Target, a bacterial integrase: MTKAETERHLRGIYFEWIRENRDTSEKELSFHGYICHLPNFSAFRFGAARDYQQTAMWVREWNEQLGISS

Starting design, an 81-residue minibinder: SEEEEEKKLIREDIRRLTRVLRKLVRKFNAGSEDGDHSGASARVKRKIRSAQRALEKVKDDGDEDALDKAIALLPELIQMQ

This is the structural model for those sequences.
Amino acid sequence: MTKAETERHLRGIYFEWIRENRDTSEKELSFHGYICHLPNFSAFRFGAARDYQQTAMWVREWNEQLGISS
Amino acid sequence: SEEEEEKKLIREDIRRLTRVLRKLVRKFNAGSEDGDHSGASARVKRKIRSAQRALEKVKDDGDEDALDKAIALLPELIQMQ
């Protein structure tokens, strides 16, 4: 996958995941842990940043869009 | 510079992970004040110490593998709470 495809794919997963995890502490760490166990994790592309850093940045952006605290 | 930006991101990660670990330690200690000596408590304690050591290696050596180890351990600890 490209970085753009990865972002779009993970956004869809996050929006489903958050429905069951709105009260989960440390959403950046918890979501990154969740996606690391997905069967297709090795296909994800995070660009130049480390996978956690890029994932955490996306989660912060998506939380802002959803109006939730992280 | 690009190198300085990367160092800043790593330092921010260390601060965030240290804060999270401190919260987890406080929750664990609060839950075990009543004398929980079970095998489950021992496993949580070992993971906490592993995360502490990993973060110290990152602080001391800039060891990216130790950073990745801490990032992997914390979600497990969160779920064990």
């Amino acid at each position: 996958m490209t970085k753009a495809e990865t972002e779009r794919h993970l956004r869809g997963i996050y929006f489903e995941w958050i429905r069951e995890n709105r009260d989960t502490s440390e959403k950046e760490l918890s979501f990154h842990g969740y996606i690391c166990h997905l069967p297709n994790f090795s296909a994800f592309r995070f660009g130049a940043a480390r996978d956690y850093q890029q994932t955490a940045m996306w989660v912060r952006e998506w939380n802002e869009q959803l109006g939730i605290s992280s | 510079s690009e190198e300085e930006e990367e160092k800043k991101l790593i330092r921010e990660d260390i601060r965030r992970l240290t804060r999270v670990l401190r919260k987890l330690v406080r929750k664990f200690n609060a839950g075990s004040e009543d004398g929980d000596h079970s095998g489950a408590s021992a496993r949580v304690k070992r993971k906490i110490r592993s995360a502490q050591r990993a973060l110290e290696k990152v602080k001391d050596d800039g060891d990216e593998d130790a950073l990745d180890k801490a990032i992997a351990l914390l979600p497990e600890l969160i779920q064990m709470q």

The site comprised target residues E28, L29, S30, H32, G33, H37, Y52, Q53, A56 and R60 in helices, and S25, E26 and R50 in loops. All structures and outcomes described here were computed, and none was checked by experiment.

The starting binder engaged this surface through helices 1 and 3. In helix 1, D13 lay against target Y52 and hydrogen-bonded to target Q53, L17 met target L29, and V20 met target E26 and L29. Binder R16 formed a salt bridge with target E28, although it sat close to the like charge of target R60, and binder K23 paired with target E26. In helix 3, E64 and D68 formed salt bridges with target R50. Further along that helix, I71 rested on target Y52, L74 on target L29, P75 on target L29 and G33, and I78 on target E26. Every substitution below was made in the binder, starting from the running best.

## Candidate 1: L9H

In the L9H variant, predicted recognition of the target was essentially intact. L9, in helix 1, had only grazed target Q53, whereas the histidine ring packed against it. Elsewhere, the backbone hydrogen bond between binder E64 and target R50 was lost. The gain and the loss may have offset each other, and the starting design remained the running best.

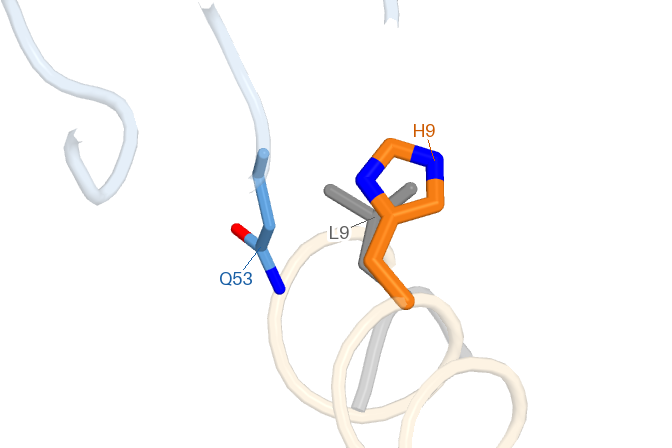
L9H beside target Q53, with the old side chain in gray, the new one in orange and target residues in blue. Throughout, dashed lines are the polar contacts of just the one model drawn; the text follows the consensus of the predictions, so the two can differ.

## Candidate 2: L9D/E64F/I71V

When L9D/E64F/I71V was examined, modelled binding to the target was diminished. Aspartate at position 9 made no lasting target contact, and the shorter V71 still reached target Y52. F64 kept the backbone hydrogen bond to target R50 but gave up the salt bridge and packing that glutamate had supplied. Removing a carboxylate from beside an arginine was a plausible cost, though the substitutions were not tested separately. None was carried forward.

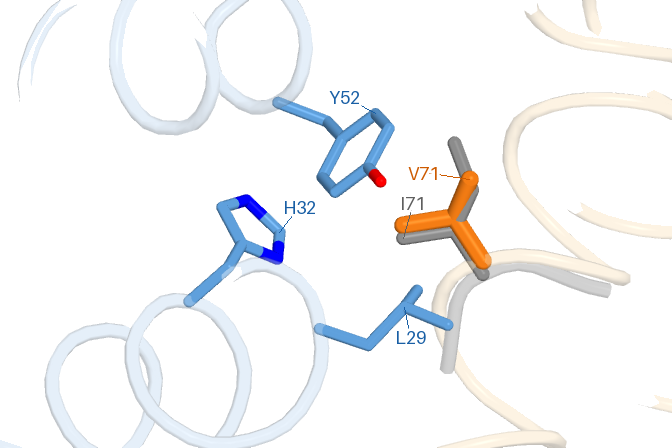
I71V with target L29, H32 and Y52.

## Candidate 3: L67H/I71V/I78V

With L67H/I71V/I78V, predicted binding got worse. All three positions lay in helix 3. L67 had brushed target R50, and histidine made similarly marginal contact with target R50 and Y52. V71 and V78 stayed on target Y52 and E26, respectively, but binder P75 lost its contact with target G33. The helix may have sat less snugly, although no single substitution could be blamed. The candidate was set aside.

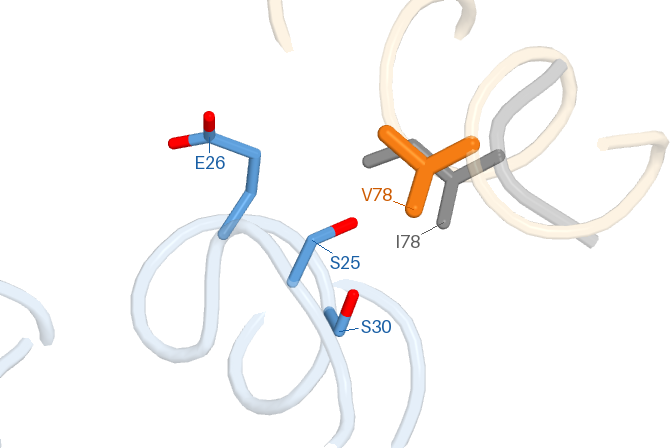
I78V with target S25, E26 and S30.

## Candidate 4: D68W

The predicted interface for D68W was far worse than that of the running best. D68, in helix 3, had formed a salt bridge with target R50, and with tryptophan in its place the complex could not be modelled with confidence. The lost negative charge, the bulk of the indole ring or both may have been responsible. Aspartate was retained.

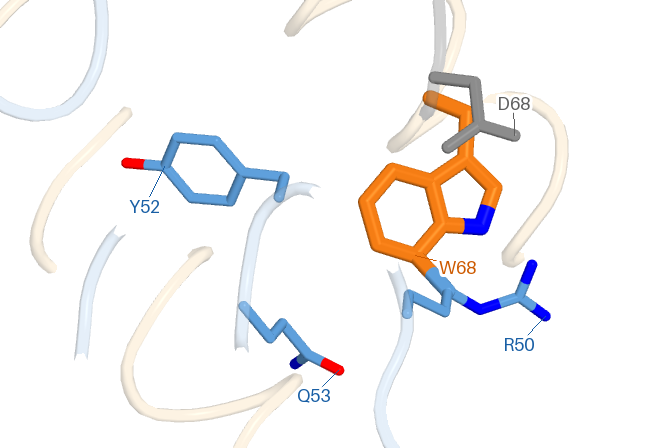
D68W with target R50, Y52 and Q53.

## Candidate 5: R43E

Against the target, R43E made for a better predicted binder. Position 43 lay in helix 2, and neither arginine nor glutamate made any persistent contact with the target, so the contacts did not explain the gain. An indirect effect of the charge reversal on this arginine- and lysine-rich helix was one possibility. The candidate became the running best.

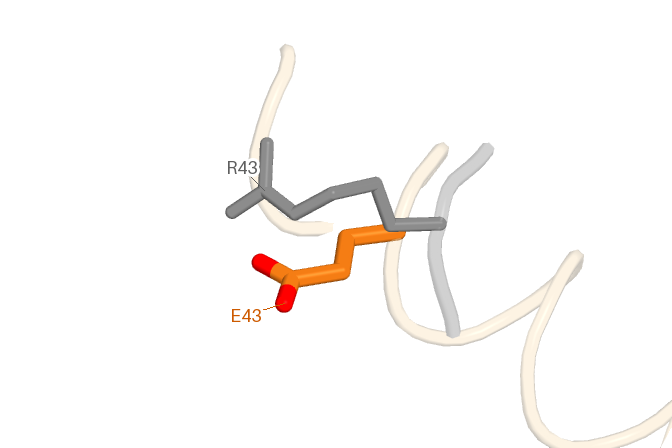
R43E, with no target residue near enough to be drawn.

## Candidate 6: E6G

In the E6G variant, modelled recognition of the target was about the same. E6, near the start of helix 1, had been at the edge of contact with target Q53. Glycine made no regular contact, while binder L9 settled against that glutamine. The glutamate side chain thus appeared to contribute little, but its removal offered no advantage and was not adopted.

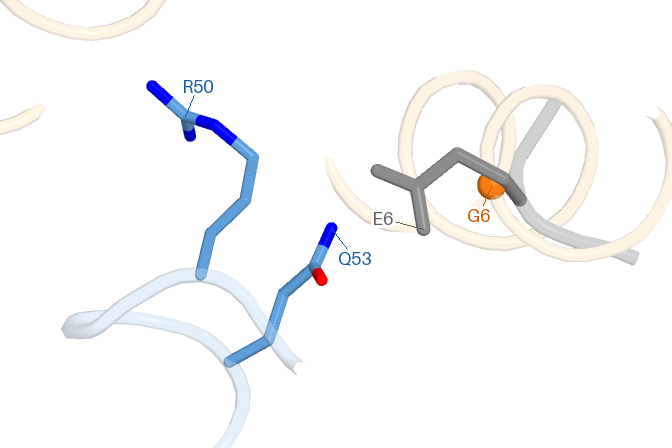
E6G with target R50 and Q53.

## Candidate 7: E6D/L9H/Q81Y

E6D/L9H/Q81Y greatly diminished predicted binding. D6 lost the faint contact with target Q53, H9 again packed against that residue, and binder I78 gained contact with target L29. At the C-terminus, Q81 had hydrogen-bonded to target S25, whereas tyrosine found no stable partner. Because L9H and the removal of the E6 side chain had each been neutral, Q81Y was the leading suspect, but it was never isolated. The running best was unchanged.

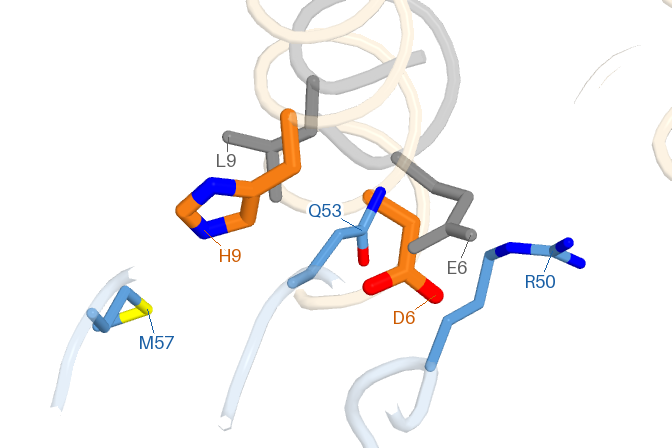
L9H and E6D with target R50, Q53 and M57.

## Candidate 8: I10H

For I10H, computed binding to the target got worse. Both isoleucine and histidine at this helix 1 position made only glancing contact with target Q53, so the interface offered no clear explanation. The more polar ring may have fitted less well within the binder's own helical bundle. Isoleucine was kept.

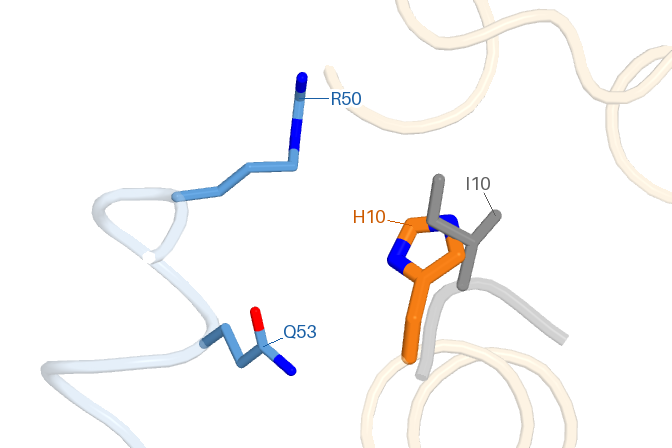
I10H with target R50 and Q53.

## Candidate 9: D13E

The modelled interface for D13E was better than that of the running best. Glutamate preserved the helix 1 contact with target Y52, but not the hydrogen bond that aspartate had made to target Q53, which was therefore apparently dispensable. The additional methylene group may have improved the fit against the aromatic ring, and glutamate generally suits a helix better than aspartate does. D13E joined R43E in the running best.

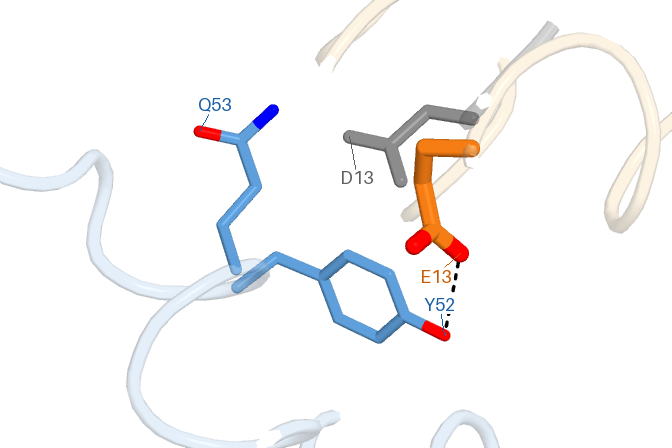
D13E with target Y52 and Q53.

## Candidate 10: I78T

I78T made for a far worse predicted binder. Threonine, near the end of helix 3, still lay against target E26 as isoleucine had, and binder E64 regained a salt bridge with target R50 that had lapsed in the running best. The pattern of contacts therefore did not account for the decline. A smaller side chain bearing a hydroxyl group probably buried less nonpolar surface, a reading consistent with the poorer result of the candidate containing I78V. The substitution was rejected.

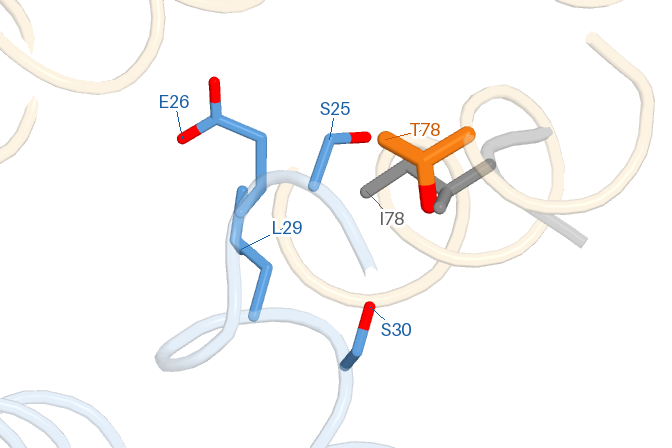
I78T with target S25, E26, L29 and S30.

## Candidate 11: A72P

In the A72P variant, predicted recognition of the target was much poorer. Neither residue at position 72 was in regular contact with the target. Binder L67 lost the packing it had by then acquired against target R50, while binder E64 gained a salt bridge to that arginine. Proline lacks the amide hydrogen needed for helical hydrogen bonding, so it may have distorted helix 3 amid its target-facing residues. Alanine stayed in place.

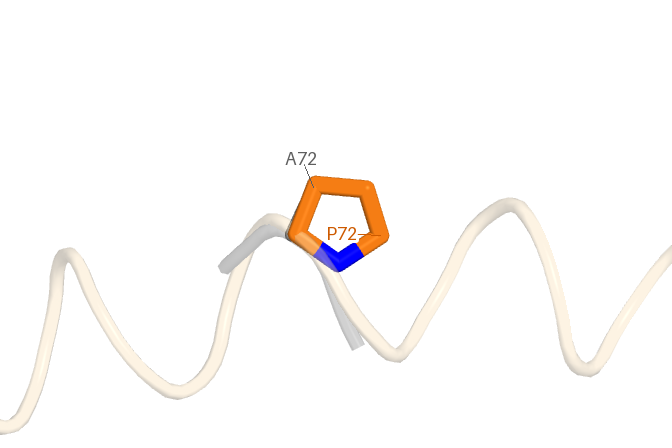
A72P, which had no target residue within drawing distance.

## Candidate 12: V20A/A42G/I78T

When V20A/A42G/I78T was examined, expected binding was sharply diminished. No reliable arrangement of the complex emerged, so new contacts could not be assigned. Beforehand, V20 had packed against target E26 and L29, I78 had packed against target E26, and A42 in helix 2 had made no sustained contact. I78T alone had already caused a large decline and could have sufficed here, leaving the effects of the other two substitutions unknown. All three were discarded.

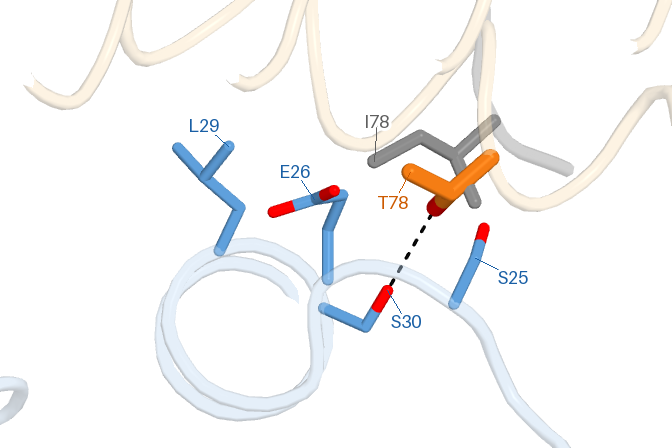
I78T in this candidate, with target S25, E26, L29 and S30.

## Candidate 13: I71E

With I71E, modelled binding got far worse. Glutamate maintained the contact that isoleucine had made with target Y52 and even added a salt bridge to target R50. However, position 71 faced the tyrosine ring with target L29 nearby, and the cost of stripping water from a carboxylate in such surroundings probably outweighed the new ion pair. The candidate was not taken further.

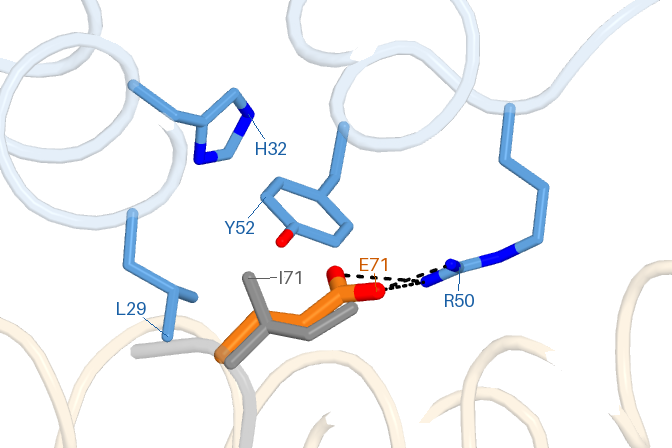
I71E with target L29, H32, R50 and Y52.

## Candidate 14: P75V

The predicted interface for P75V surpassed that of the running best. Like proline, valine packed against target L29 and G33. Elsewhere, binder L17 gained contact with target Y52, and binder E64 gained packing and a salt bridge with target R50, while binder L67 lost its packing there. Valine restored a backbone amide hydrogen to helix 3 while remaining compact and nonpolar, which may have let the binder seat more favorably. P75V was carried forward with R43E and D13E.

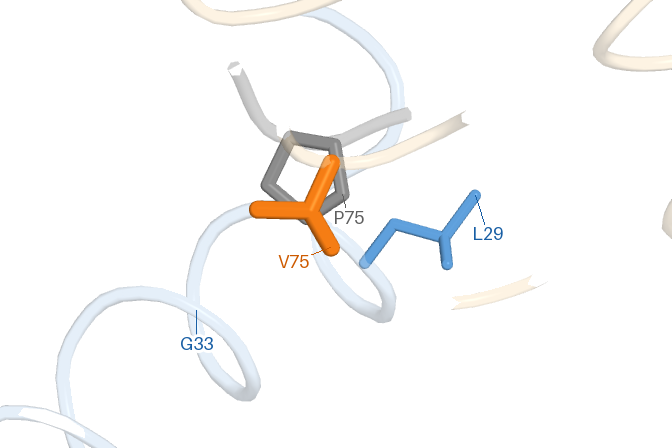
P75V with target L29 and G33.

## Candidate 15: E13R/L74Y/V75A

Against the target, E13R/L74Y/V75A made for a much worse predicted binder. Its placement on the target was too uncertain to define contacts. In the running best, E13 had rested on target Y52 near the like charge of target E28, L74 on target L29, and V75 on target L29 and G33. Arginine might have paired with target E28, but would also have approached target R60. Tyrosine added bulk and alanine removed it at the contact with target L29. These possible effects could not be separated, and the running best stood.

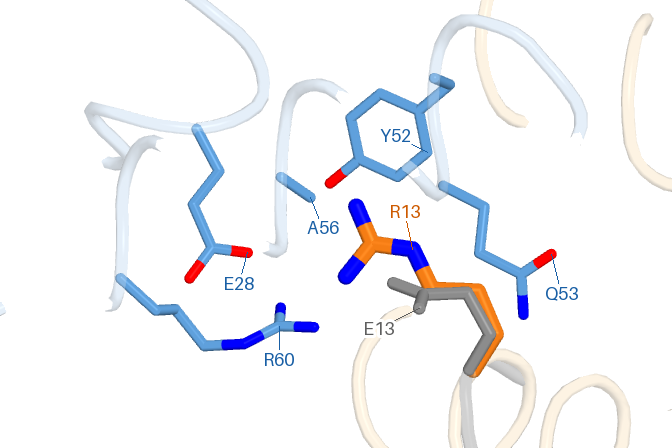
E13R laid onto the earlier design's pose, with target E28, Y52, Q53, A56 and R60.

## Candidate 16: V20A/K23R/I71V

In the V20A/K23R/I71V variant, predicted recognition of the target was better. A20 only skimmed target E26 and L29, where valine had packed. R23 preserved the salt bridge to target E26, and V71 preserved the contact with target Y52. Elsewhere, binder E13 gained a salt bridge with target R60, binder R16 packed against that arginine, and a hydrogen bond to target S25 now came from binder K27 instead of Q81.

The smaller side chains may have allowed helix 1 to shift into these contacts, but no substitution could be credited individually. V20A and I71V had both appeared in poorer candidates, which illustrated how little a combined result revealed about each part. All three substitutions entered the running best.

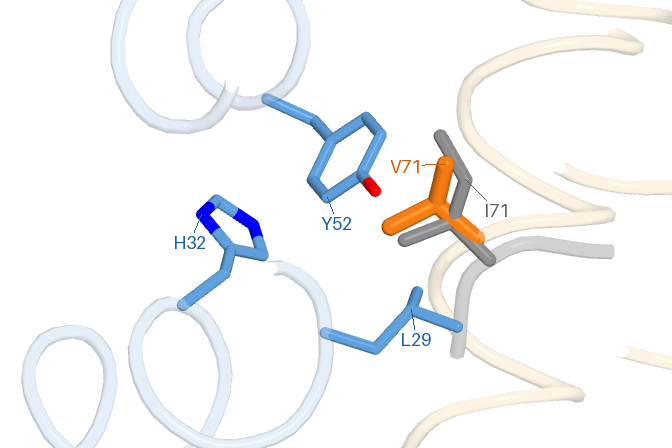
I71V in this candidate, with target L29, H32 and Y52.

## Candidate 17: K8R/K45E/K59L

K8R/K45E/K59L left computed binding largely unaffected. Position 8 in helix 1 and positions 45 and 59 in helix 2 had no consistent target contact before or after substitution. Together, a conservative exchange, a charge reversal and a charge removal were tolerated, presumably because they lay outside the interface. They were not retained.

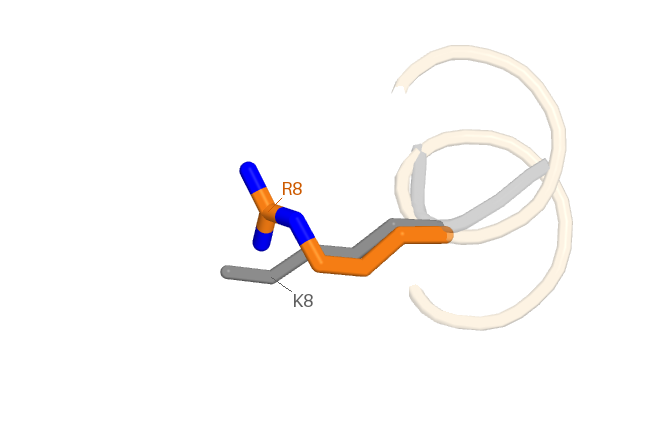
K8R, with no target residue close enough to appear.

## Overall best design

The overall best was candidate 16, which carried D13E/V20A/K23R/R43E/I71V/P75V. Its interface was modelled with confidence, and its predicted binding was far better than that of the starting design.

Final sequence: SEEEEEKKLIREEIRRLTRALRRLVRKFNAGSEDGDHSGASAEVKRKIRSAQRALEKVKDDGDEDALDKAVALLVELIQMQ

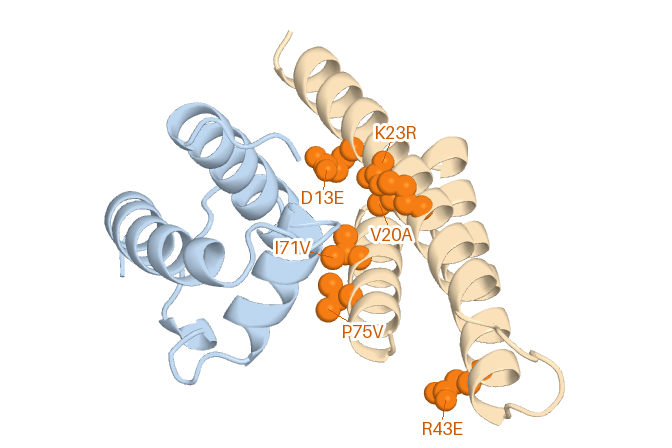
The whole final complex, with the target in pale blue, the binder in pale orange and side chains that differ from the start as orange spheres.

## What the predictions favored

The predictions favored a nonpolar center over target L29, G33 and Y52. Binder L17 bridged target L29 and Y52, V71 covered target Y52, L74 met target L29, V75 fitted against target L29 and G33, and I78 lay on target E26 and L29. Aliphatic side chains suited these positions, with valine preferred to proline at 75 and isoleucine to threonine at 78. Alanine at 20 and valine at 71 were accommodated in combination with R23.

Around this center, the favored design matched the target's charges. Binder E64, D65 and D68 formed salt bridges with target R50, while binder L67 packed against target Q53. Glutamate at binder position 13 lay on target Y52 and paired with target R60. Basic residues at binder positions 23 and 27 engaged target E26 and S25, respectively. Some like-charge proximity was tolerated, between binder E13 and target E28 and between binder R16 and target R60. Away from the interface, glutamate was preferred to arginine at position 43, for reasons that remained unclear.

The predictions argued against a negative charge at binder position 71, even one that formed a salt bridge, and against a small polar residue at 78, tryptophan in place of D68, histidine at 10, and proline within helix 3.